The target was an anti-sigma factor antagonist from Actinospica, with the sequence: MTPLEVQVDRDRPQAAVVTVRGEIDLTSAPRLREALIPAVEQGTTVLELSGVDFCDSSGLRVLVEAGHTARDGATSLRLAAVSPAVMQVLELVSAVEFFAMFPDVETALKD

The starting design was a 69-residue minibinder: MSKKEIKEILKKILDVIWNELNKAFIEFHEEYGKSKDPKGKARYRAIKAFFKDMFQELLILDAEVRKLQ

The predicted pose of the binder on its target:
Amino acid sequence: MTPLEVQVDRDRPQAAVVTVRGEIDLTSAPRLREALIPAVEQGTTVLELSGVDFCDSSGLRVLVEAGHTARDGATSLRLAAVSPAVMQVLELVSAVEFFAMFPDVETALKD
Amino acid sequence: MSKKEIKEILKKILDVIWNELNKAFIEFHEEYGKSKDPKGKARYRAIKAFFKDMFQELLILDAEVRKLQ
């Protein structure tokens, strides 16, 4: 119902900021993946999730893939302002501690 | 069949399994997640634990298949 909006901001040299709004489900998860995986492959990436009002296991799958991609490539994935919808799915599979989490983008960008 | 074709088949199989497991979990939670009686709550927790285990195993398989050359 709510389309997924994904924006990639590369204005800062130290990290890309990927901002996501809407619902992450089976239909929309590929759109997230297409933005997030290349960003993580290129360097440190902050994923801003405050606008995600629904996330199912399709979204979980993309997030975990992105985390592995960062580790494999010696880059970093940082989650900022993780919404309750996203937190719930991470908690389902005990994956919360797999990710570095920050209260907002500004804090995630500081080291 | 080449190694790359095998990897693509495994990715496709994992996609199918993931989609069905996700649909099943959503339907299961919606129908049974509000049980009020003790036996219903215990049964819900046991089956939910099964879904948790399956999602965790699928995440491991995704990572392993991704590493295939």

The site was mostly helical. The binder's first helix set Asp15, Trp18 and Asn22 against target Asp56, Ser57 and Arg61, while its second reached target Arg61, Val64 and Leu92 through Ser94. All structures and binding outcomes here were computed rather than measured.

## Variant 1: positions 26, 55 and 59

The Ile26Lys, Phe55Ile, Leu59Val variant was predicted to be a far weaker binder than the starting design, and no reliable complex emerged. Binder Ile26 had only grazed target Asp56, but Phe55 had rested on target Ser57 and Leu92, and Leu59 on Val64. The smaller, β-branched replacements may have left this surface poorly covered.

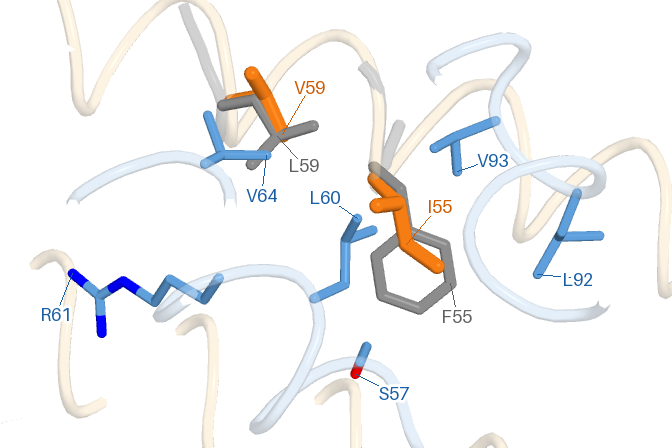
Phe55Ile and Leu59Val near target Ser57, Val64 and Leu92, with old side chains gray, new ones orange and target residues blue. Each close-up shows one of several predicted models, with close polar atoms joined by dashes; the text counts only contacts that most of the models share.

## Variant 2: positions 14 and 22

According to the prediction, the Leu14Met, Asn22Asp variant bound far worse than the starting design, with no convincing binding mode. Binder Leu14 had been marginal to the interface, whereas Asn22 had hydrogen-bonded to target Asp56 and Ser57. Aspartate lacks the amide's donor group and would plausibly repel Asp56.

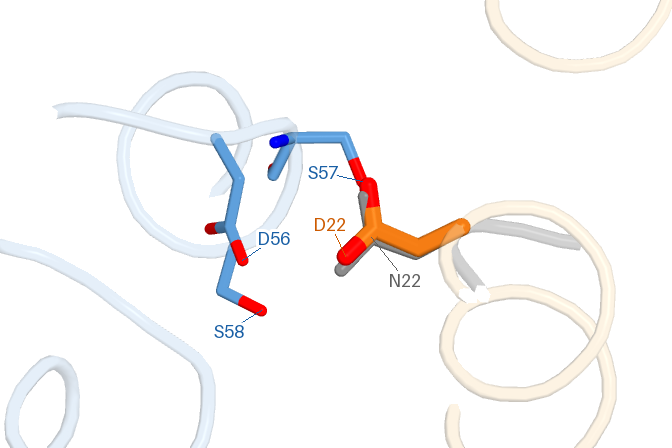
Asn22Asp, laid onto the earlier pose, beside target Asp56, Ser57 and Ser58.

## Variant 3: positions 48 and 52

Lys48Arg with Lys52Arg appeared favorable to predicted binding, and this variant became the working design. Binder residue 48 stayed against target Leu92, while residue 52 exchanged a hydrogen bond to target Ser94 for contact with Leu92. Arginine's flat guanidinium group may have covered that leucine more fully.

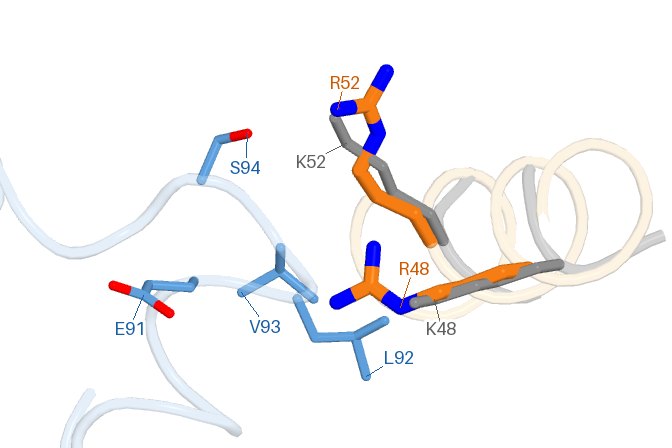
Lys48Arg and Lys52Arg near target Glu91, Leu92, Val93 and Ser94.

## Variant 4: positions 22 and 59

The computed affinity of the Asn22His, Leu59Trp variant came out far behind the working design, and its placement was uncertain. Rings replaced both the binder amide bonded to target Asp56 and Ser57 and the leucine lying on target Val64. Either could have been too bulky.

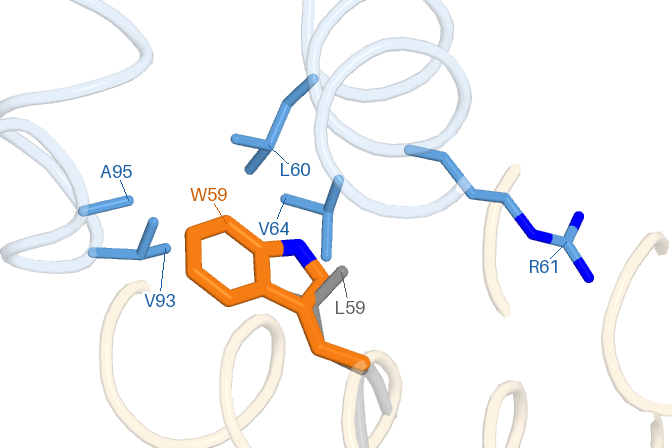
Leu59Trp, laid onto the earlier pose, near target Leu60, Val64 and Val93.

## Variant 5: positions 26, 29 and 40

Calculations indicated that Ile26Val, His29Met and Gly40Asp together favored complex formation, and all were kept. Binder Val26 settled against target Asp56, which isoleucine had only brushed. Residues 29 and 40 made no lasting target contact, so closer packing was a possible explanation, though an unproven one.

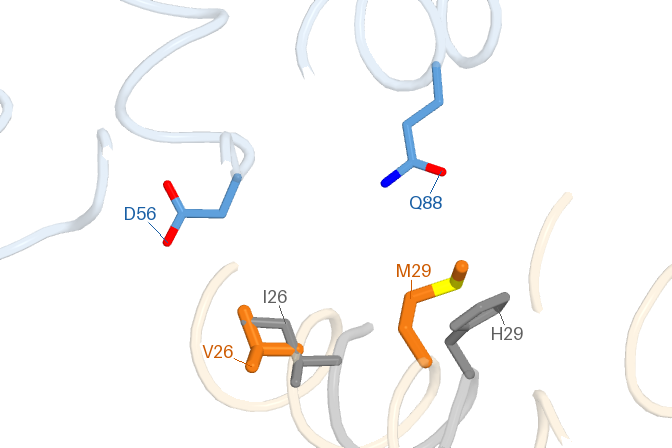
Ile26Val and His29Met with target Asp56 and Gln88.

## Variant 6: positions 19 and 25

The Asn19Glu, Phe25Tyr variant was modelled as a stronger binder than the working design and replaced it. Binder residue 19 remained on target Leu26. Tyr25 kept the ring contact with target Leu92 and added a hydrogen bond to Gln88, while binder Trp18 lost its hydrogen bonds to target Ser57. The new hydroxyl may have helped, although its bond did not persist in later models.

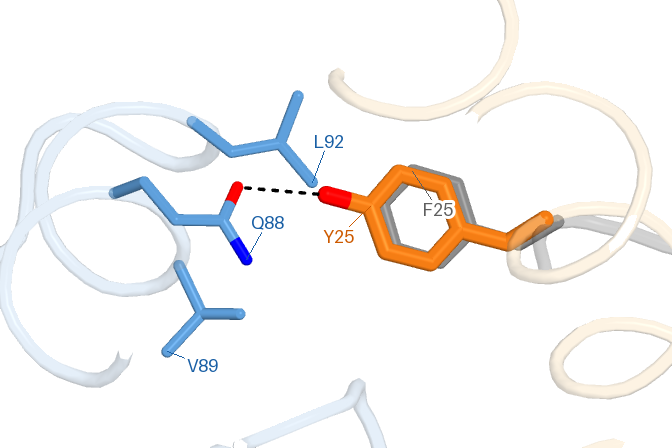
Phe25Tyr beside target Gln88, Val89 and Leu92.

## Variant 7: positions 15 and 22

By prediction, the Asp15Phe, Asn22Arg variant bound much worse than the working design and found no dependable orientation. Phenylalanine could not reproduce binder Asp15's salt bridge with target Arg61. Arginine, although opposite in charge to target Asp56, was perhaps too long for Asn22's place.

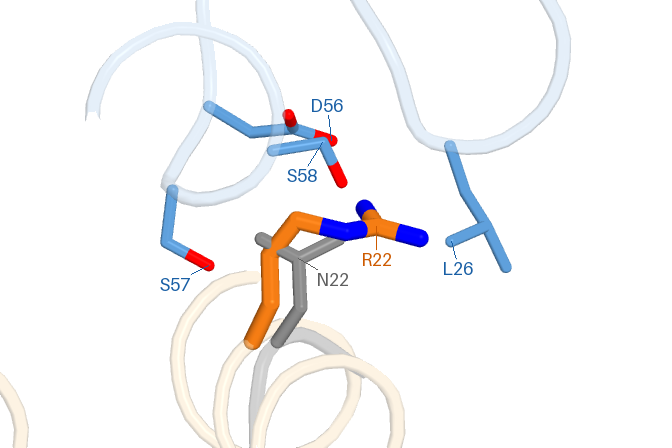
Asn22Arg, laid onto the earlier pose, near target Leu26, Asp56, Ser57 and Ser58.

## Variant 8: positions 43, 47 and 68

Arg43Ile, Ile47Leu and Leu68Ile seemed jointly favorable to computed binding and were carried forward. None of these binder positions touched the target steadily, before or after, so the contacts did not explain the gain.

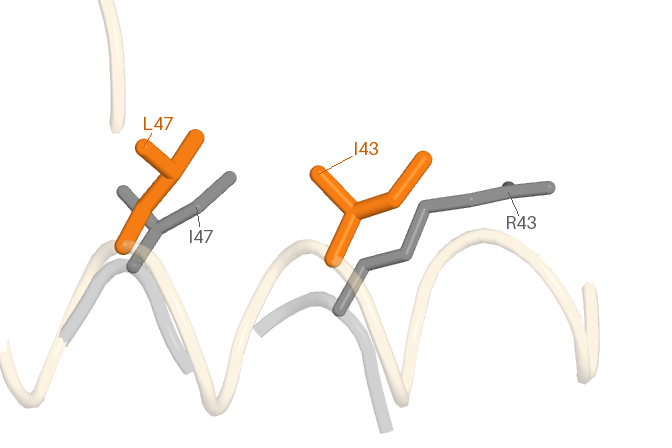
Arg43Ile and Ile47Leu, with no target residue close enough to be drawn.

## Variant 9: positions 2, 56 and 69

The expected affinity of the Ser2Thr, Gln56Leu, Gln69Asn variant fell well behind the working design. Binder Leu56 still lay against target Val93 but could not make glutamine's hydrogen bond to its backbone. That loss was the likeliest contributor, since the two mutations near the chain ends had no steady target contacts.

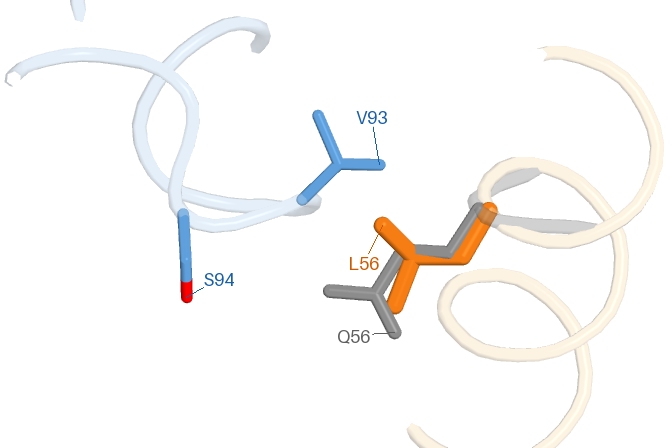
Gln56Leu beside target Val93 and Ser94.

## Variant 10: positions 14, 52 and 56

Calculations indicated that Leu14Lys, Arg52Lys and Gln56Lys strongly disfavored complex formation, leaving no credible docked structure. Binder Lys14 would have placed positive charge near target Arg61, and Lys56 removed the amide bonded to target Val93. Lys52, by the target's Leu92, was less suspect because the starting design had accommodated it.

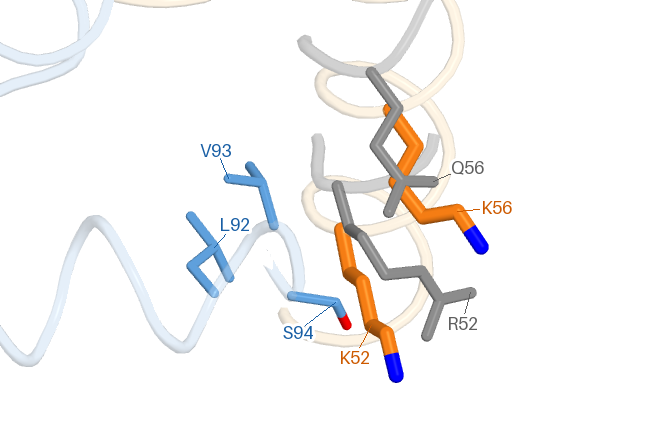
Arg52Lys and Gln56Lys near target Leu92, Val93 and Ser94.

## Variant 11: positions 18, 22 and 25

The Trp18Tyr, Asn22Lys, Tyr25Met variant was predicted to be a much weaker binder than the working design, with no settled position on the target. Binder Trp18 had covered target Ser57 and Arg61, Asn22 had bonded to Asp56 and Ser57, and Tyr25 had met Leu92. Reshaping three successive helical turns probably disrupted the fit of this face.

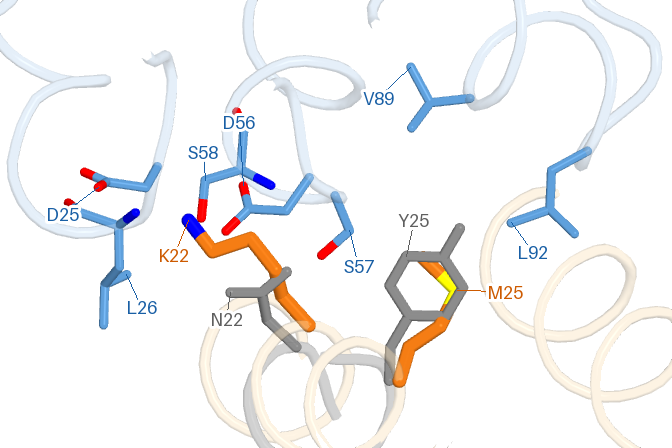
Asn22Lys and Tyr25Met, laid onto the earlier pose, near target Asp56, Ser57, Val89 and Leu92.

## Variant 12: positions 48, 52 and 66

According to the prediction, the Arg48Lys, Arg52Lys, Arg66Tyr variant bound far worse than the working design. Binder Arg66 had by then been lying against target His68 and Thr69, hydrogen-bonding to Thr69 and forming a salt bridge with Asp72. Neutral tyrosine merely skimmed Asp72. Binder Lys52 stayed on target Leu92, but Lys48 nearly left it, and Asn22 lost some contacts. The cost may have been spread across these sites.

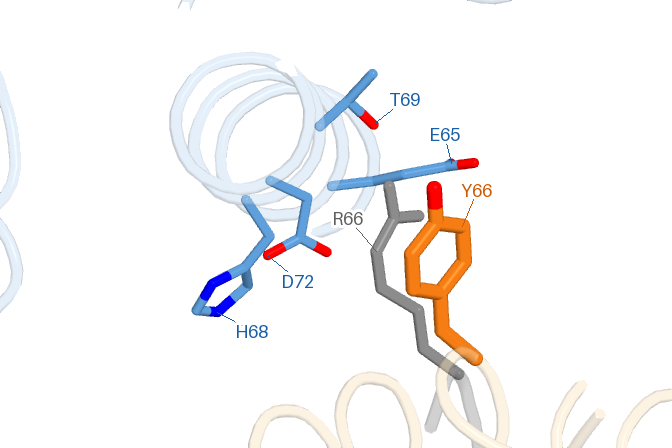
Arg66Tyr near target Glu65, His68, Thr69 and Asp72.

## Variant 13: positions 56 and 66

Gln56Leu with Arg66Glu appeared unfavorable to modelled binding. Binder Leu56 again lacked the hydrogen bond to target Val93, and Leu59 lost touch with that valine. Glu66 made no stable contact, as might be expected of an acid near target Asp72. The contacts did not explain why this loss was smaller than in variant 9.

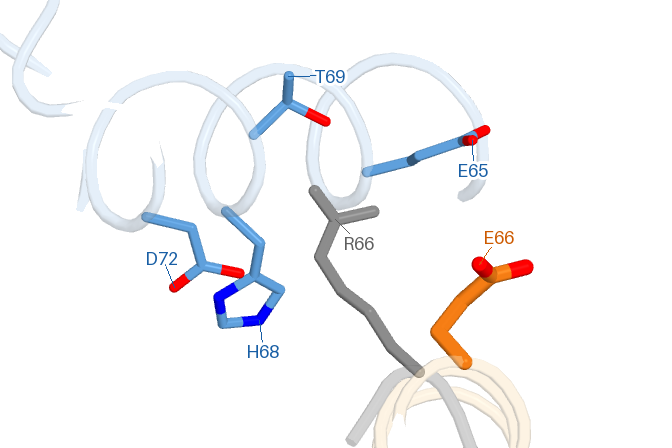
Arg66Glu near target Glu65, His68, Thr69 and Asp72.

## Variant 14: positions 62 and 66

The predicted affinity of the Asp62Ile, Arg66His variant came out far behind the working design, without a trustworthy complex. Binder Asp62 had paired with target Arg61, and Arg66 with target Asp72. Nonpolar isoleucine and short, largely neutral histidine probably sustained neither salt bridge.

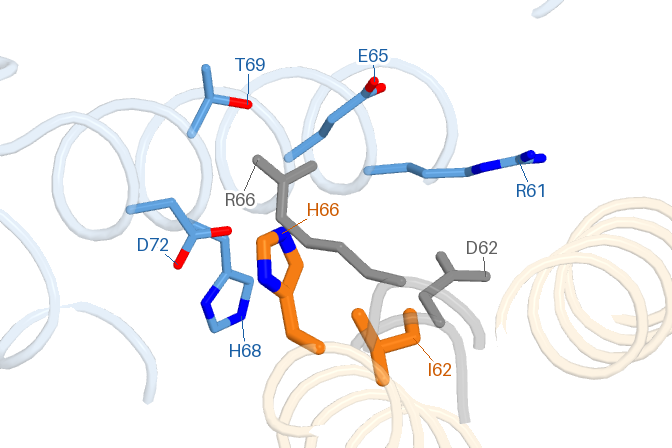
Asp62Ile and Arg66His near target Arg61, His68, Thr69 and Asp72.

## Variant 15: positions 46 and 49

Calculations indicated that Ala46Ile with Ala49Pro was roughly neutral toward complex formation, and the working design stood. Neither binder position engaged the target. Proline often disturbs a helix, but the pair carried no evident penalty.

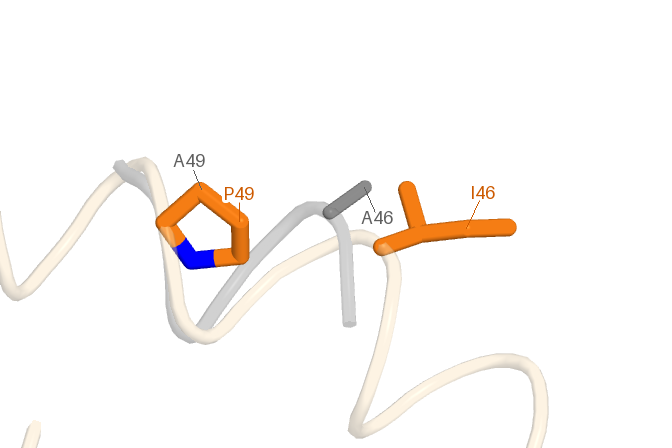
Ala46Ile and Ala49Pro, with no target residue close enough to be drawn.

## Variant 16: positions 19, 59 and 63

The Glu19Lys, Leu59Gln, Ala63Ile variant was computed to be a far weaker binder than the working design and could not be placed with confidence. Binder Leu59 had spanned target Val64 and Val93, a hydrophobic surface seemingly ill suited to glutamine. The charge reversal beside target Leu26 and the added bulk near target His68 could also have contributed.

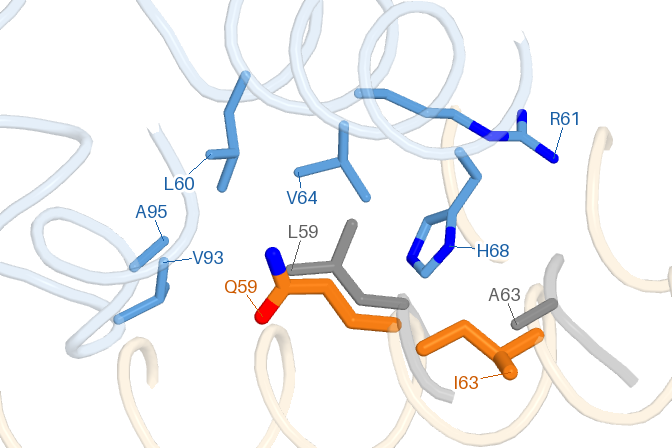
Leu59Gln and Ala63Ile near target Val64, His68 and Val93.

## Variant 17: positions 14 and 22

In the prediction, the Leu14Tyr, Asn22Gln variant bound much worse than the working design, with no well-defined complex. Binder Gln22 retained an amide, but its extra methylene may have put that group out of register with target Asp56 and Ser57. Tyr14, a larger residue near target Arg61, could not be ruled out as a cause.

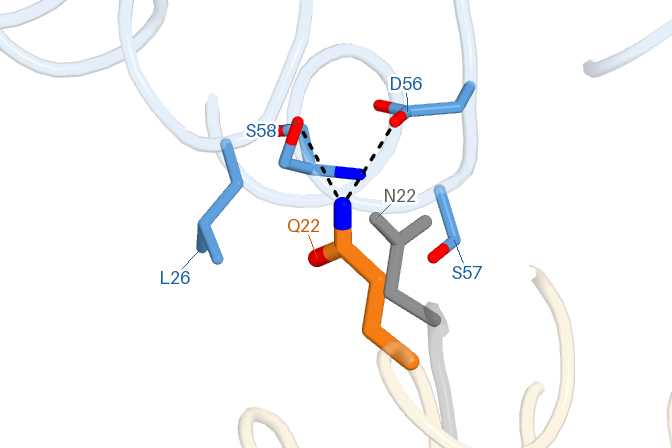
Asn22Gln beside target Leu26, Asp56, Ser57 and Ser58.

## Variant 18: positions 21, 31 and 49

Leu21Ala, Glu31Lys and Ala49Pro together seemed favorable to predicted binding and were adopted. None contacted the target steadily, but binder Asn22 gained a hydrogen bond to the backbone of target Ser58. Shrinking its neighbor, Leu21, may have let the helix shift, although that mutation was never tested alone.

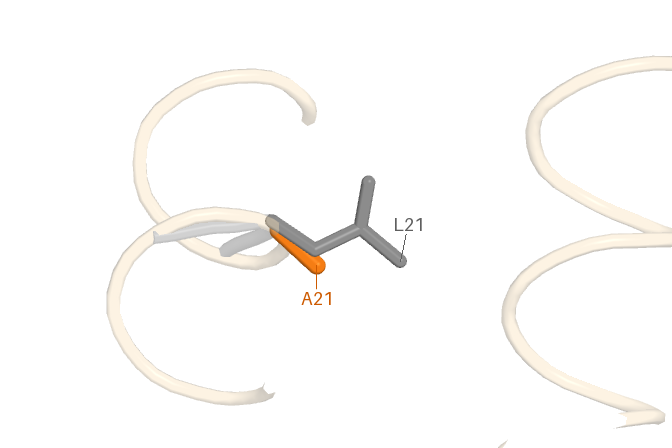
Leu21Ala, with no target residue close enough to be drawn.

## The resulting design

Variant 18 was the best overall, with a confidently modelled interface and far better predicted binding than the start. It combined the mutations of variants 3, 5, 6, 8 and 18: MSKKEIKEILKKILDVIWEEANKAYVEFMEKYGKSKDPKDKAIYRALRPFFRDMFQELLILDAEVRKIQ

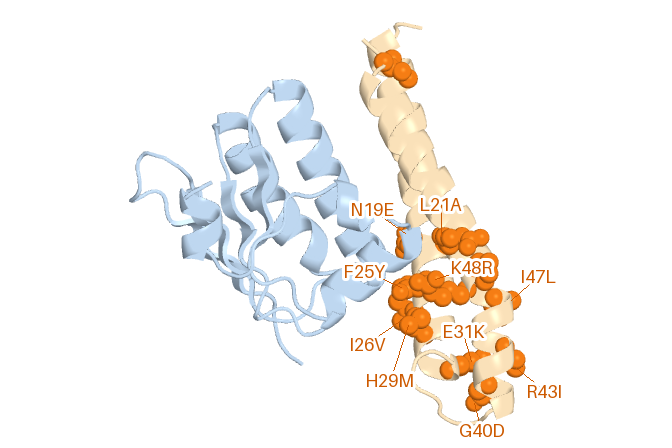
The final complex, with the target pale blue, the binder pale orange and side chains that differ from the start as orange spheres.

Because mutations came in groups, the preferences at single positions were inferences. On the binder's first helix, the predictions favored asparagine at 22, hydrogen-bonded to target Asp56, Ser57 and Ser58; every variant replacing it lost a reliable complex. Around it lay Trp18, Glu19, Tyr25 and Val26, packed against the target.

At the hydrophobic patch of target Val64, Leu92 and Val93, the predictions favored binder Phe55 and Leu59, arginines at 48 and 52, and Gln56 to bond with the target backbone. They also favored complementary charges: binder Asp15 and Asp62 for target Arg61, and binder Arg66 for target Asp72. The changes to avoid, by these predictions, were altering the length or chemistry of Asn22, making residue 59 smaller, bulkier or polar, removing the amide at 56, and giving up the salt bridges.